The target was a PqqD family protein from Candidatus Competibacteraceae.

Target sequence: MIHKNSILIASNDQVSADLAPETSENMVVLSLADGIYYELKDVAARVWSLVQQPRPFQTVLDKILEEYDVDPARCENDLLALAEDLNRRGLLEITPNPASQASDFCKSQ

Starting antibody Fv, with the heavy chain (HC) and light chain (LC) each numbered sequentially: VH: EVQLLESGGGLVQPGGSLRLSCAASGFTFSNIVMSWVRQAPGKGLEWVSAIFGSGSTAYYADSVKGRFTISRDNSKNTLYLQMNSLRAEDTAVYYCAKTIGGGGYWGQGTLVTVSS VL: DIQMTQSPSSLSASVGDRVTITCRASQSVKILLNWYQQKPGKAPKLLIYAASKLQSGVPSRFSGSGSGTDFTLTISSLQPEDFATYYCQQQDVLPPYTFGQGTKVEIK

Computed backbone of the complex, before any changes:
Amino acid sequence: MIHKNSILIASNDQVSADLAPETSENMVVLSLADGIYYELKDVAARVWSLVQQPRPFQTVLDKILEEYDVDPARCENDLLALAEDLNRRGLLEITPNPASQASDFCKSQ
Amino acid sequence: EVQLLESGGGLVQPGGSLRLSCAASGFTFSNIVMSWVRQAPGKGLEWVSAIFGSGSTAYYADSVKGRFTISRDNSKNTLYLQMNSLRAEDTAVYYCAKTIGGGGYWGQGTLVTVSS
Amino acid sequence: DIQMTQSPSSLSASVGDRVTITCRASQSVKILLNWYQQKPGKAPKLLIYAASKLQSGVPSRFSGSGSGTDFTLTISSLQPEDFATYYCQQQDVLPPYTFGQGTKVEIK
Repeated sequence: MIHKNSILIASNDQVSADLAPETSENMVVLSLADGIYYELKDVAARVWSLVQQPRPFQTVLDKILEEYDVDPARCENDLLALAEDLNRRGLLEITPNPASQASDFCKSQ
Repeated sequence: EVQLLESGGGLVQPGGSLRLSCAASGFTFSNIVMSWVRQAPGKGLEWVSAIFGSGSTAYYADSVKGRFTISRDNSKNTLYLQMNSLRAEDTAVYYCAKTIGGGGYWGQGTLVTVSS
Repeated sequence: DIQMTQSPSSLSASVGDRVTITCRASQSVKILLNWYQQKPGKAPKLLIYAASKLQSGVPSRFSGSGSGTDFTLTISSLQPEDFATYYCQQQDVLPPYTFGQGTKVEIK
């Protein structure tokens, strides 16, 4: 379950590349666990770029809301769904307690 | 069950054109990187082209750049290879392949023969 | 483009033999290396992906190892159905996805 203080960080079990380096509008992620390529576009690509470093869920949400003209409640629900989907696929790590566990799982995870 | 079925191969003269198709089923086609791989008679495998799920980004081997165009129609679950300015060295069995993801599935191949 | 060189180009072996095939990349491909088996008249079949991960349905006598530029496919005890041509392929995130030239494993 993802809380506002949950830490999001891209898994070590993937490699990714930016298909549109000037705008970061398209990211490709290769899962090393199943060998599947995932394409992330627009907001999802931006979310992926933000979680290359450990970030609280709320920080990611706030940044997206700052950069995009979207309904805050819908954006939060979409970000939750994206984070859960990426986690289910083994592409994103989520830690439940940000205060102490964030430093333990930062970057190296 | 994943299935890939190539079609459109045949005999064509040098300088001619062919369009290959690959019908896909058994997986979510729209988010998968797809490739064409060819094998000349008695030779090894040669990667030809790949296209990412949206169809917006495509890549080509140097040997076919400018002559071949890969495309996809996600509404029909179909991958295409338009081959123009064909040469004798393009003679090969052409395979449609799901670019690695839980199986590395390949079609049966379709033969393209370029001969006068 | 990254060049992939397999060794040997061919080998003869008997049922029960341990077979080792190597693949060298002209530059690091990390662990992004696949192994395929191809029998005459058939499409290639994936054996190993990500250097060492066994594809579903592939017998455990097949294993892969290596990282960077040097990779190995091993068949621990060769079976009659393993006489085939084997290919390595580098498959980084972005193309090209180049193949080695192949290694033919023949019955002695």

All structures and outcomes here were computed, and none was measured in a lab.

## Variant 1

The HC N31P + LC L32V + LC Q91E variant was predicted to bind the target worse. HC N31 had grazed target Y37, LC L32 had rested against target V15, and LC Q91 had hydrogen-bonded to Y37. Glutamate may have been a poor substitute in that polar contact, but the model could not place the variant reliably, leaving the cause open.

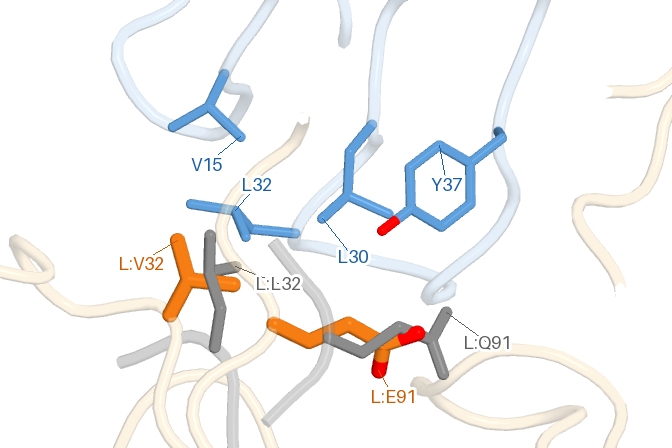
LC L32V and LC Q91E near target V15, L30, L32 and Y37, with old side chains gray, new ones orange and target residues blue. Each close-up shows one of several predicted models, with close polar atoms joined by dashes; the text counts only contacts that most of the models share.

## Variant 2

HC F52W + LC L94N was expected to weaken binding. HC F52 had lain against target L19, V28 and E39, and LC L94 against target A17. No dependable pose emerged. A larger ring may have crowded the first patch, or a polar amide may have suited the second less well.

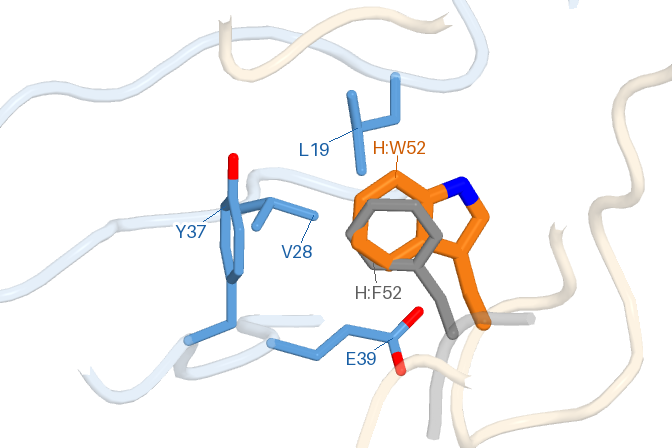
HC F52W beside target L19, V28, Y37 and E39.

## Variant 3

With HC N31G + HC F52E + HC Y59T, the binder was computed to hold the target less tightly than the running best. Its placement was uncertain. HC N31 and HC Y59 had only brushed target Y37 and L19, respectively. Suspicion therefore fell on HC F52E, which replaced a well-packed ring with an acid near target E39.

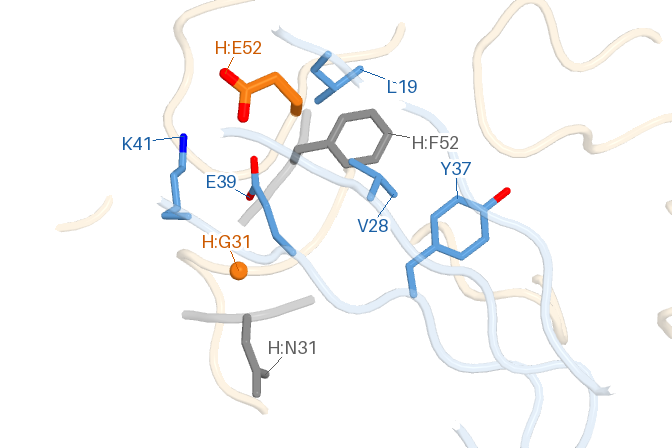
HC F52E and HC N31G with target L19, V28, Y37, E39 and K41.

## Variant 4

The sequence containing HC S56R + LC Q91L bound more loosely in the prediction, without a trustworthy pose. HC S56 had scarcely reached target N26, whereas LC Q91 had hydrogen-bonded to target Y37. A leucine side chain cannot make that bond, though the bulky arginine could also have contributed.

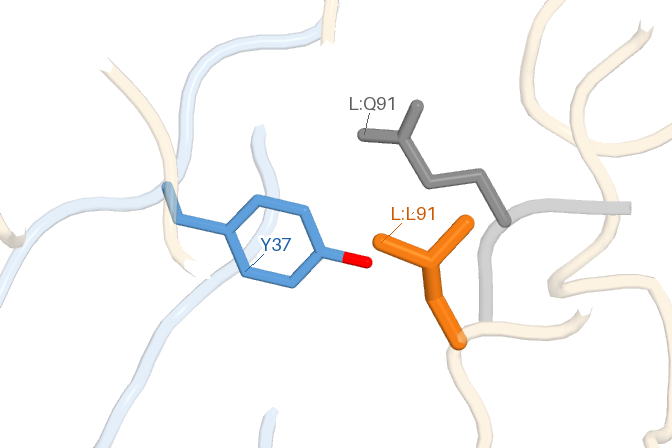
LC Q91L next to target Y37.

## Variant 5

The HC G53W + LC K53L variant was modelled as a weaker binder. The backbone of HC G53 had hydrogen-bonded to target E39, while LC K53 had skimmed target L32 and A33. Tryptophan may have disturbed that close backbone approach, but no reliable structure was available to check this.

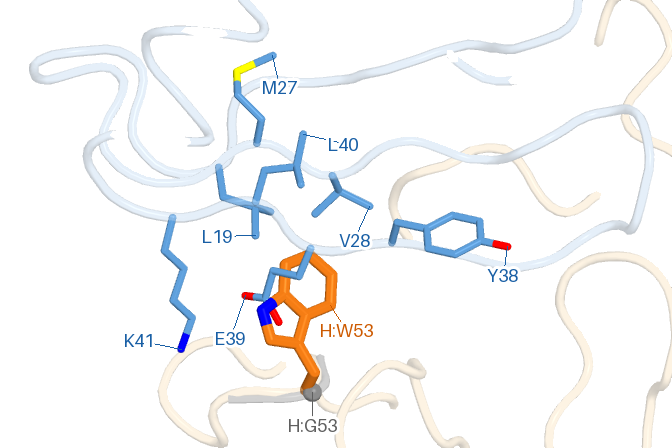
HC G53W laid onto the earlier pose, among target residues including V28, Y38, E39 and K41.

## Variant 6

HC S56H + LC Y49R + LC Y97K was expected to weaken binding, and its pose was unresolved. HC S56 had been peripheral, but LC Y49 had hydrogen-bonded to the backbone of target A33, and LC Y97 to target Y37. Flexible, positively charged side chains plausibly filled these aromatic positions poorly.

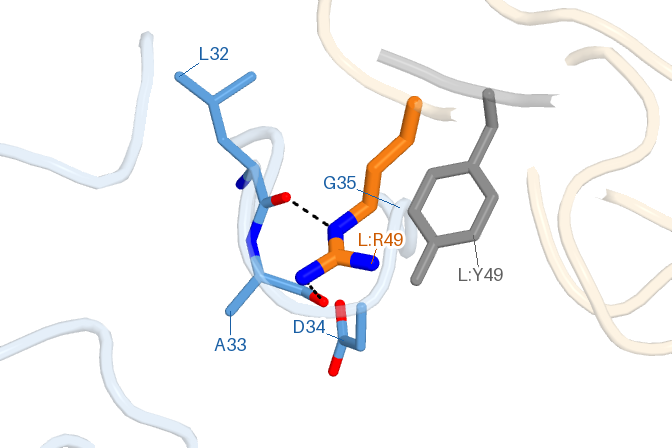
LC Y49R beside target L32, A33, D34 and G35.

## Variant 7

The HC G101K + LC K53M + LC V93T variant was predicted to bind far less tightly than the running best, with no credible placement. HC G101 had shared a backbone-to-backbone hydrogen bond with target G35, and LC V93 had nestled against target V15, S16, A17 and V28. LC K53 had made little contact. Lysine may have strained the glycine-rich loop, or threonine's hydroxyl may have been unwelcome on a largely nonpolar patch.

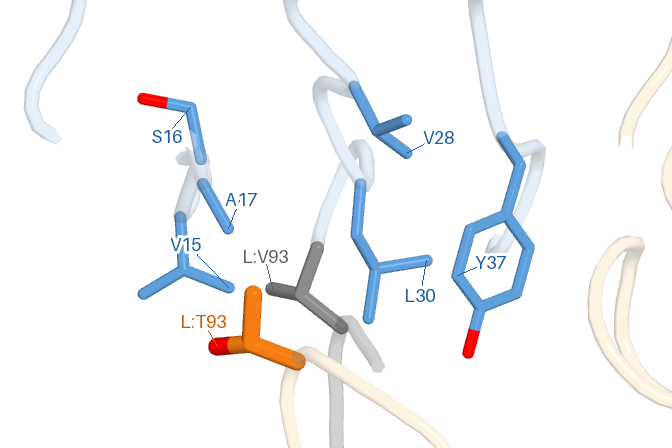
LC V93T laid onto the earlier pose, with target V15, S16, A17, V28, L30 and Y37.

## Variant 8

The sequence containing HC G53H + HC S54W + HC T99L bound with about the same predicted tightness. HC positions 53 and 54 gave up their backbone hydrogen bonds to target E39. Instead, the histidine lay against target Y37 and bonded to its backbone, while the tryptophan covered target V28, Y37 and E39. HC L99 lost the threonine's contact with Y37.

Elsewhere, HC F52, HC I100 and LC V93 gained contacts with Y37, but HC G101, LC Y49 and LC Q91 lost hydrogen bonds. The gains and losses apparently cancelled, and the starting design remained the running best.

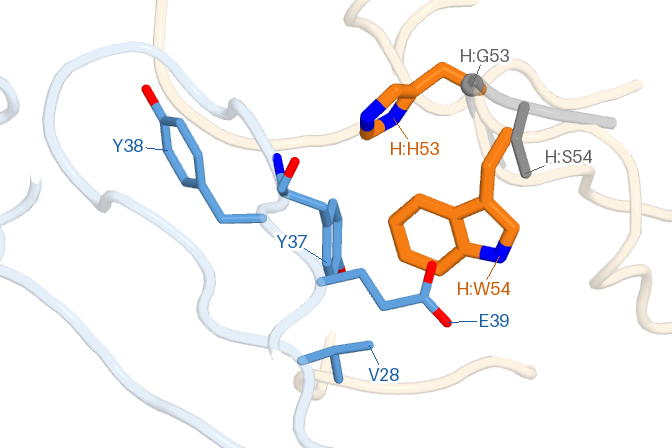
HC S54W and HC G53H near target V28, Y37, Y38 and E39, with the old binder laid onto the new pose.

## Variant 9

The HC I32V + HC G103L + LC D92G variant was predicted to bind better and became the running best. Neither new HC side chain touched the target consistently, and HC I32 had only grazed target I36. LC G92 kept the backbone hydrogen bond to target Y37, so that bond did not need the aspartate. HC T57 and HC Y59 settled against target L19, suggesting an indirect benefit that could not be assigned to one mutation.

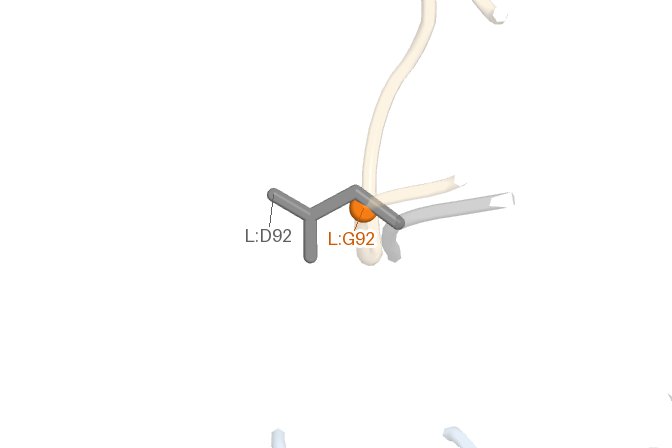
LC D92G, with no target residue close enough to be drawn.

## Variant 10

HC S54P + HC I100Q was expected to leave binding about as it was, and was not kept. Proline, which lacks both a hydroxyl and a backbone NH, gave up the hydrogen bonds from HC S54 to target E39. HC G53 lost its bond to E39 too. HC Q100, like the isoleucine, only skirted target D34 and G35, and also brushed I36. The E39 bonds thus seemed dispensable here.

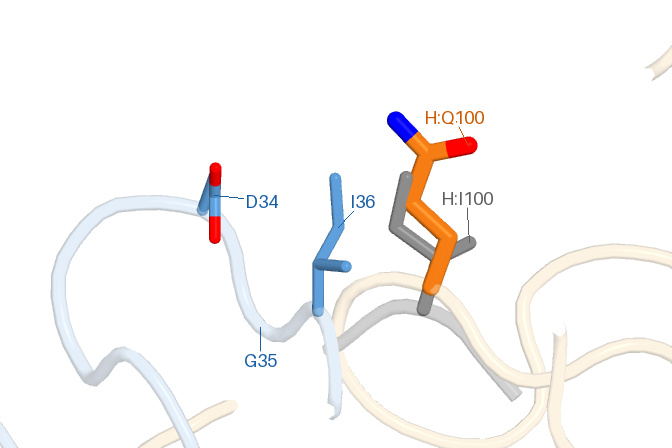
HC I100Q near target D34, G35 and I36.

## Variant 11

With HC I100L + LC Q91L + LC G92N, computed binding fell far below that of the running best, and no pose was convincing. HC I100 had been marginal, but both LC residues had hydrogen-bonded to target Y37. This second setback involving LC Q91L suggested that the glutamine mattered, although asparagine might also have altered the neighboring backbone.

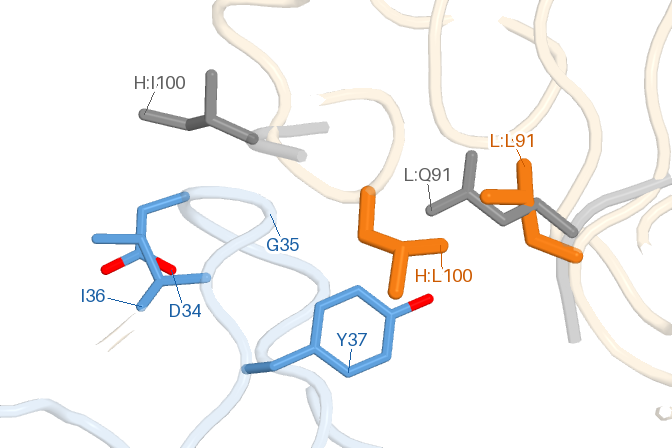
HC I100L and LC Q91L laid onto the earlier pose, with target D34, G35, I36 and Y37.

## Variant 12

The sequence containing HC T57S + HC T99V + LC Y49Q bound far more loosely in the model. HC T57 had leaned on target L19 and HC T99 on target Y37, while LC Y49 had lightly bordered target residues 32 to 35. The mutations removed a methyl, a hydroxyl and a ring, respectively. Without a reliable pose, the contacts did not explain so large a drop.

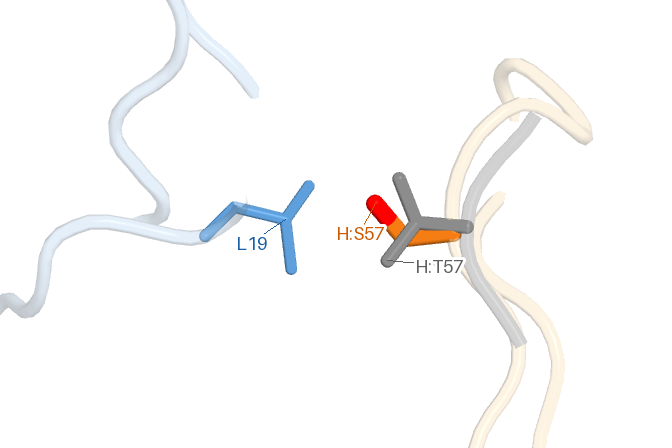
HC T57S laid onto the earlier pose beside target L19.

## Variant 13

The HC F52R + LC I31V variant was predicted to bind far worse and could not be positioned with confidence. LC I31 had made only glancing contact with target L32. The likelier cause was the loss of the HC F52 ring from target L19, V28 and E39. Arginine could in principle pair with E39, but would cover the nonpolar residues poorly.

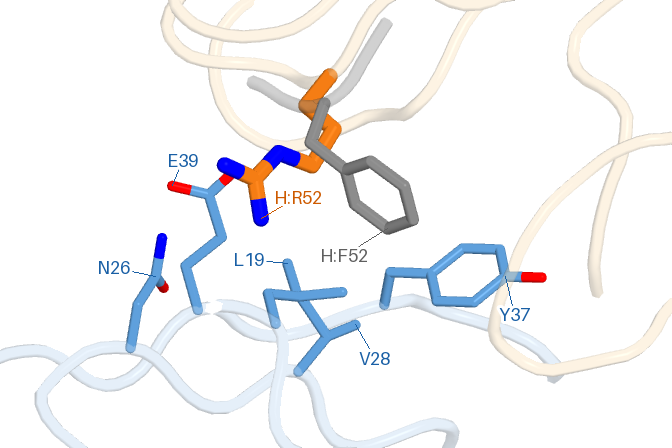
HC F52R with target L19, N26, V28, Y37 and E39.

## Variant 14

HC N31P + LC L32V + LC Y97F was expected to improve binding greatly and became the running best. LC V32 sat against target L30, L32 and G35, where the leucine had met target V15. LC F97 rested on target Y37, which the tyrosine had by then only grazed. HC P31 made no consistent contact.

LC K30 and LC Y49 gained contacts with target L32 and D34, respectively, and LC K53 hydrogen-bonded to the backbone of target A33. HC Y59 left target L19, and HC G101 lost its bond to G35. The shorter valine and less polar ring may have let the LC sit closer. Two of these mutations had appeared in variant 1, which cast suspicion on LC Q91E there, although the backgrounds differed and LC Y97F was new.

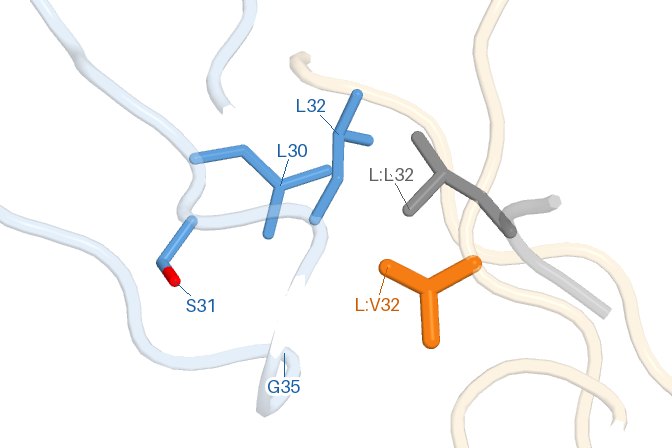
LC L32V near target L30, S31, L32 and G35, with the old binder laid onto the new pose.

## Variant 15

The HC S54H + HC I100D variant was computed to bind more tightly than the running best and replaced it. HC H54 only brushed target E39 and K41, giving up the serine's hydrogen bonds to E39. HC D100 lost the isoleucine's slight contact with target I36. The contacts did not account for the gain, though they again suggested that HC S54's bonds were unnecessary.

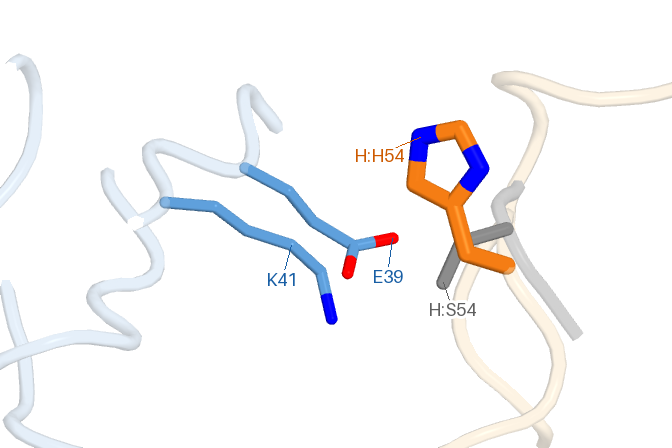
HC S54H beside target E39 and K41.

## Variant 16

The sequence containing HC S56R + LC V93T + LC F97S bound far more loosely in the prediction, with no settled pose. HC S56 had lacked any regular contact. LC V93, however, had spanned target V15, S16, A17, V28 and L30, and LC F97 had lain against target Y37. Making both positions polar, and one much smaller, probably undermined central packing.

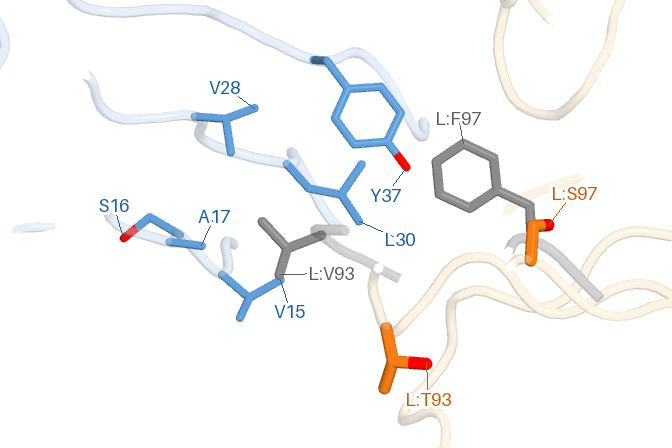
LC V93T and LC F97S laid onto the earlier pose, with target V15, S16, A17, V28, L30 and Y37.

## Variant 17

The HC F52Q + HC T99L + LC Y49D variant was predicted to bind far worse, and its placement was unreliable. HC F52 had covered target V28, Y37 and E39, HC T99 had touched Y37, and LC Y49 had rested against target D34. Losing two rings and putting an acid near D34 were both plausible causes. HC T99L had been tolerated in variant 8, though in a rearranged interface.

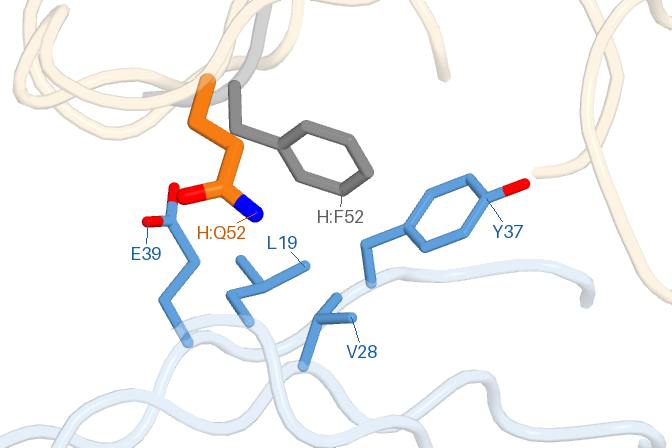
HC F52Q laid onto the earlier pose, with target L19, V28, Y37 and E39.

## What the predictions favored

The best design overall was variant 15, which had a confidently modelled interface and far better predicted binding than the start. It carried HC N31P + I32V + S54H + I100D + G103L and LC L32V + D92G + Y97F.

Final sequence: VH: EVQLLESGGGLVQPGGSLRLSCAASGFTFSPVVMSWVRQAPGKGLEWVSAIFGHGSTAYYADSVKGRFTISRDNSKNTLYLQMNSLRAEDTAVYYCAKTDGGLGYWGQGTLVTVSS VL: DIQMTQSPSSLSASVGDRVTITCRASQSVKIVLNWYQQKPGKAPKLLIYAASKLQSGVPSRFSGSGSGTDFTLTISSLQPEDFATYYCQQQGVLPPFTFGQGTKVEIK

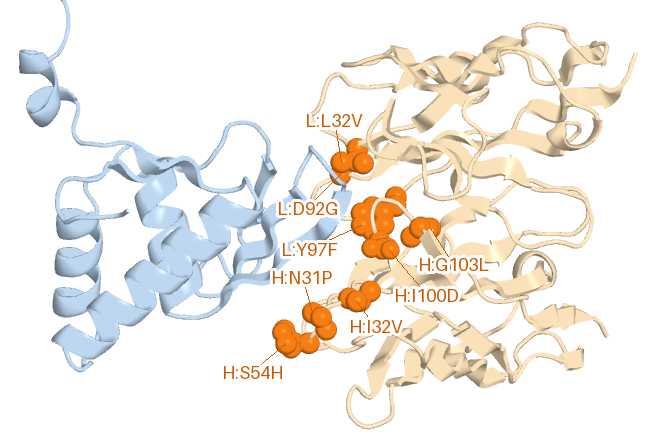
The whole final complex, with the target pale blue, the binder pale orange and side chains that differ from the start as orange spheres.

The predictions favored enclosing target Y37, with HC V33, HC F52, HC T99, LC Q91 and LC F97 against it and the backbone of LC G92 hydrogen-bonded to it. LC Q91 also bonded to the backbone of target G35, consistent with a preference for a neutral amide there. The neighboring strand surface suited nonpolar side chains: LC V93 across target V15, A17, V28 and L30, LC L94 at A17, and a compact valine at LC 32. At the edges, HC T57 met target L19, HC G53 bonded to E39, and LC K30, Y49 and K53 held the target's L32 to D34 loop.

HC 54 and HC 100 accepted varied side chains. Every variant that replaced HC F52 or LC Y49, put glutamate or leucine at LC 91, threonine at LC 93, or lysine or serine at LC 97 was predicted to bind worse. None of those mutations was tested alone, but together the predictions favored keeping the rings and the glutamine, and avoiding new charges or hydroxyls in the packed center.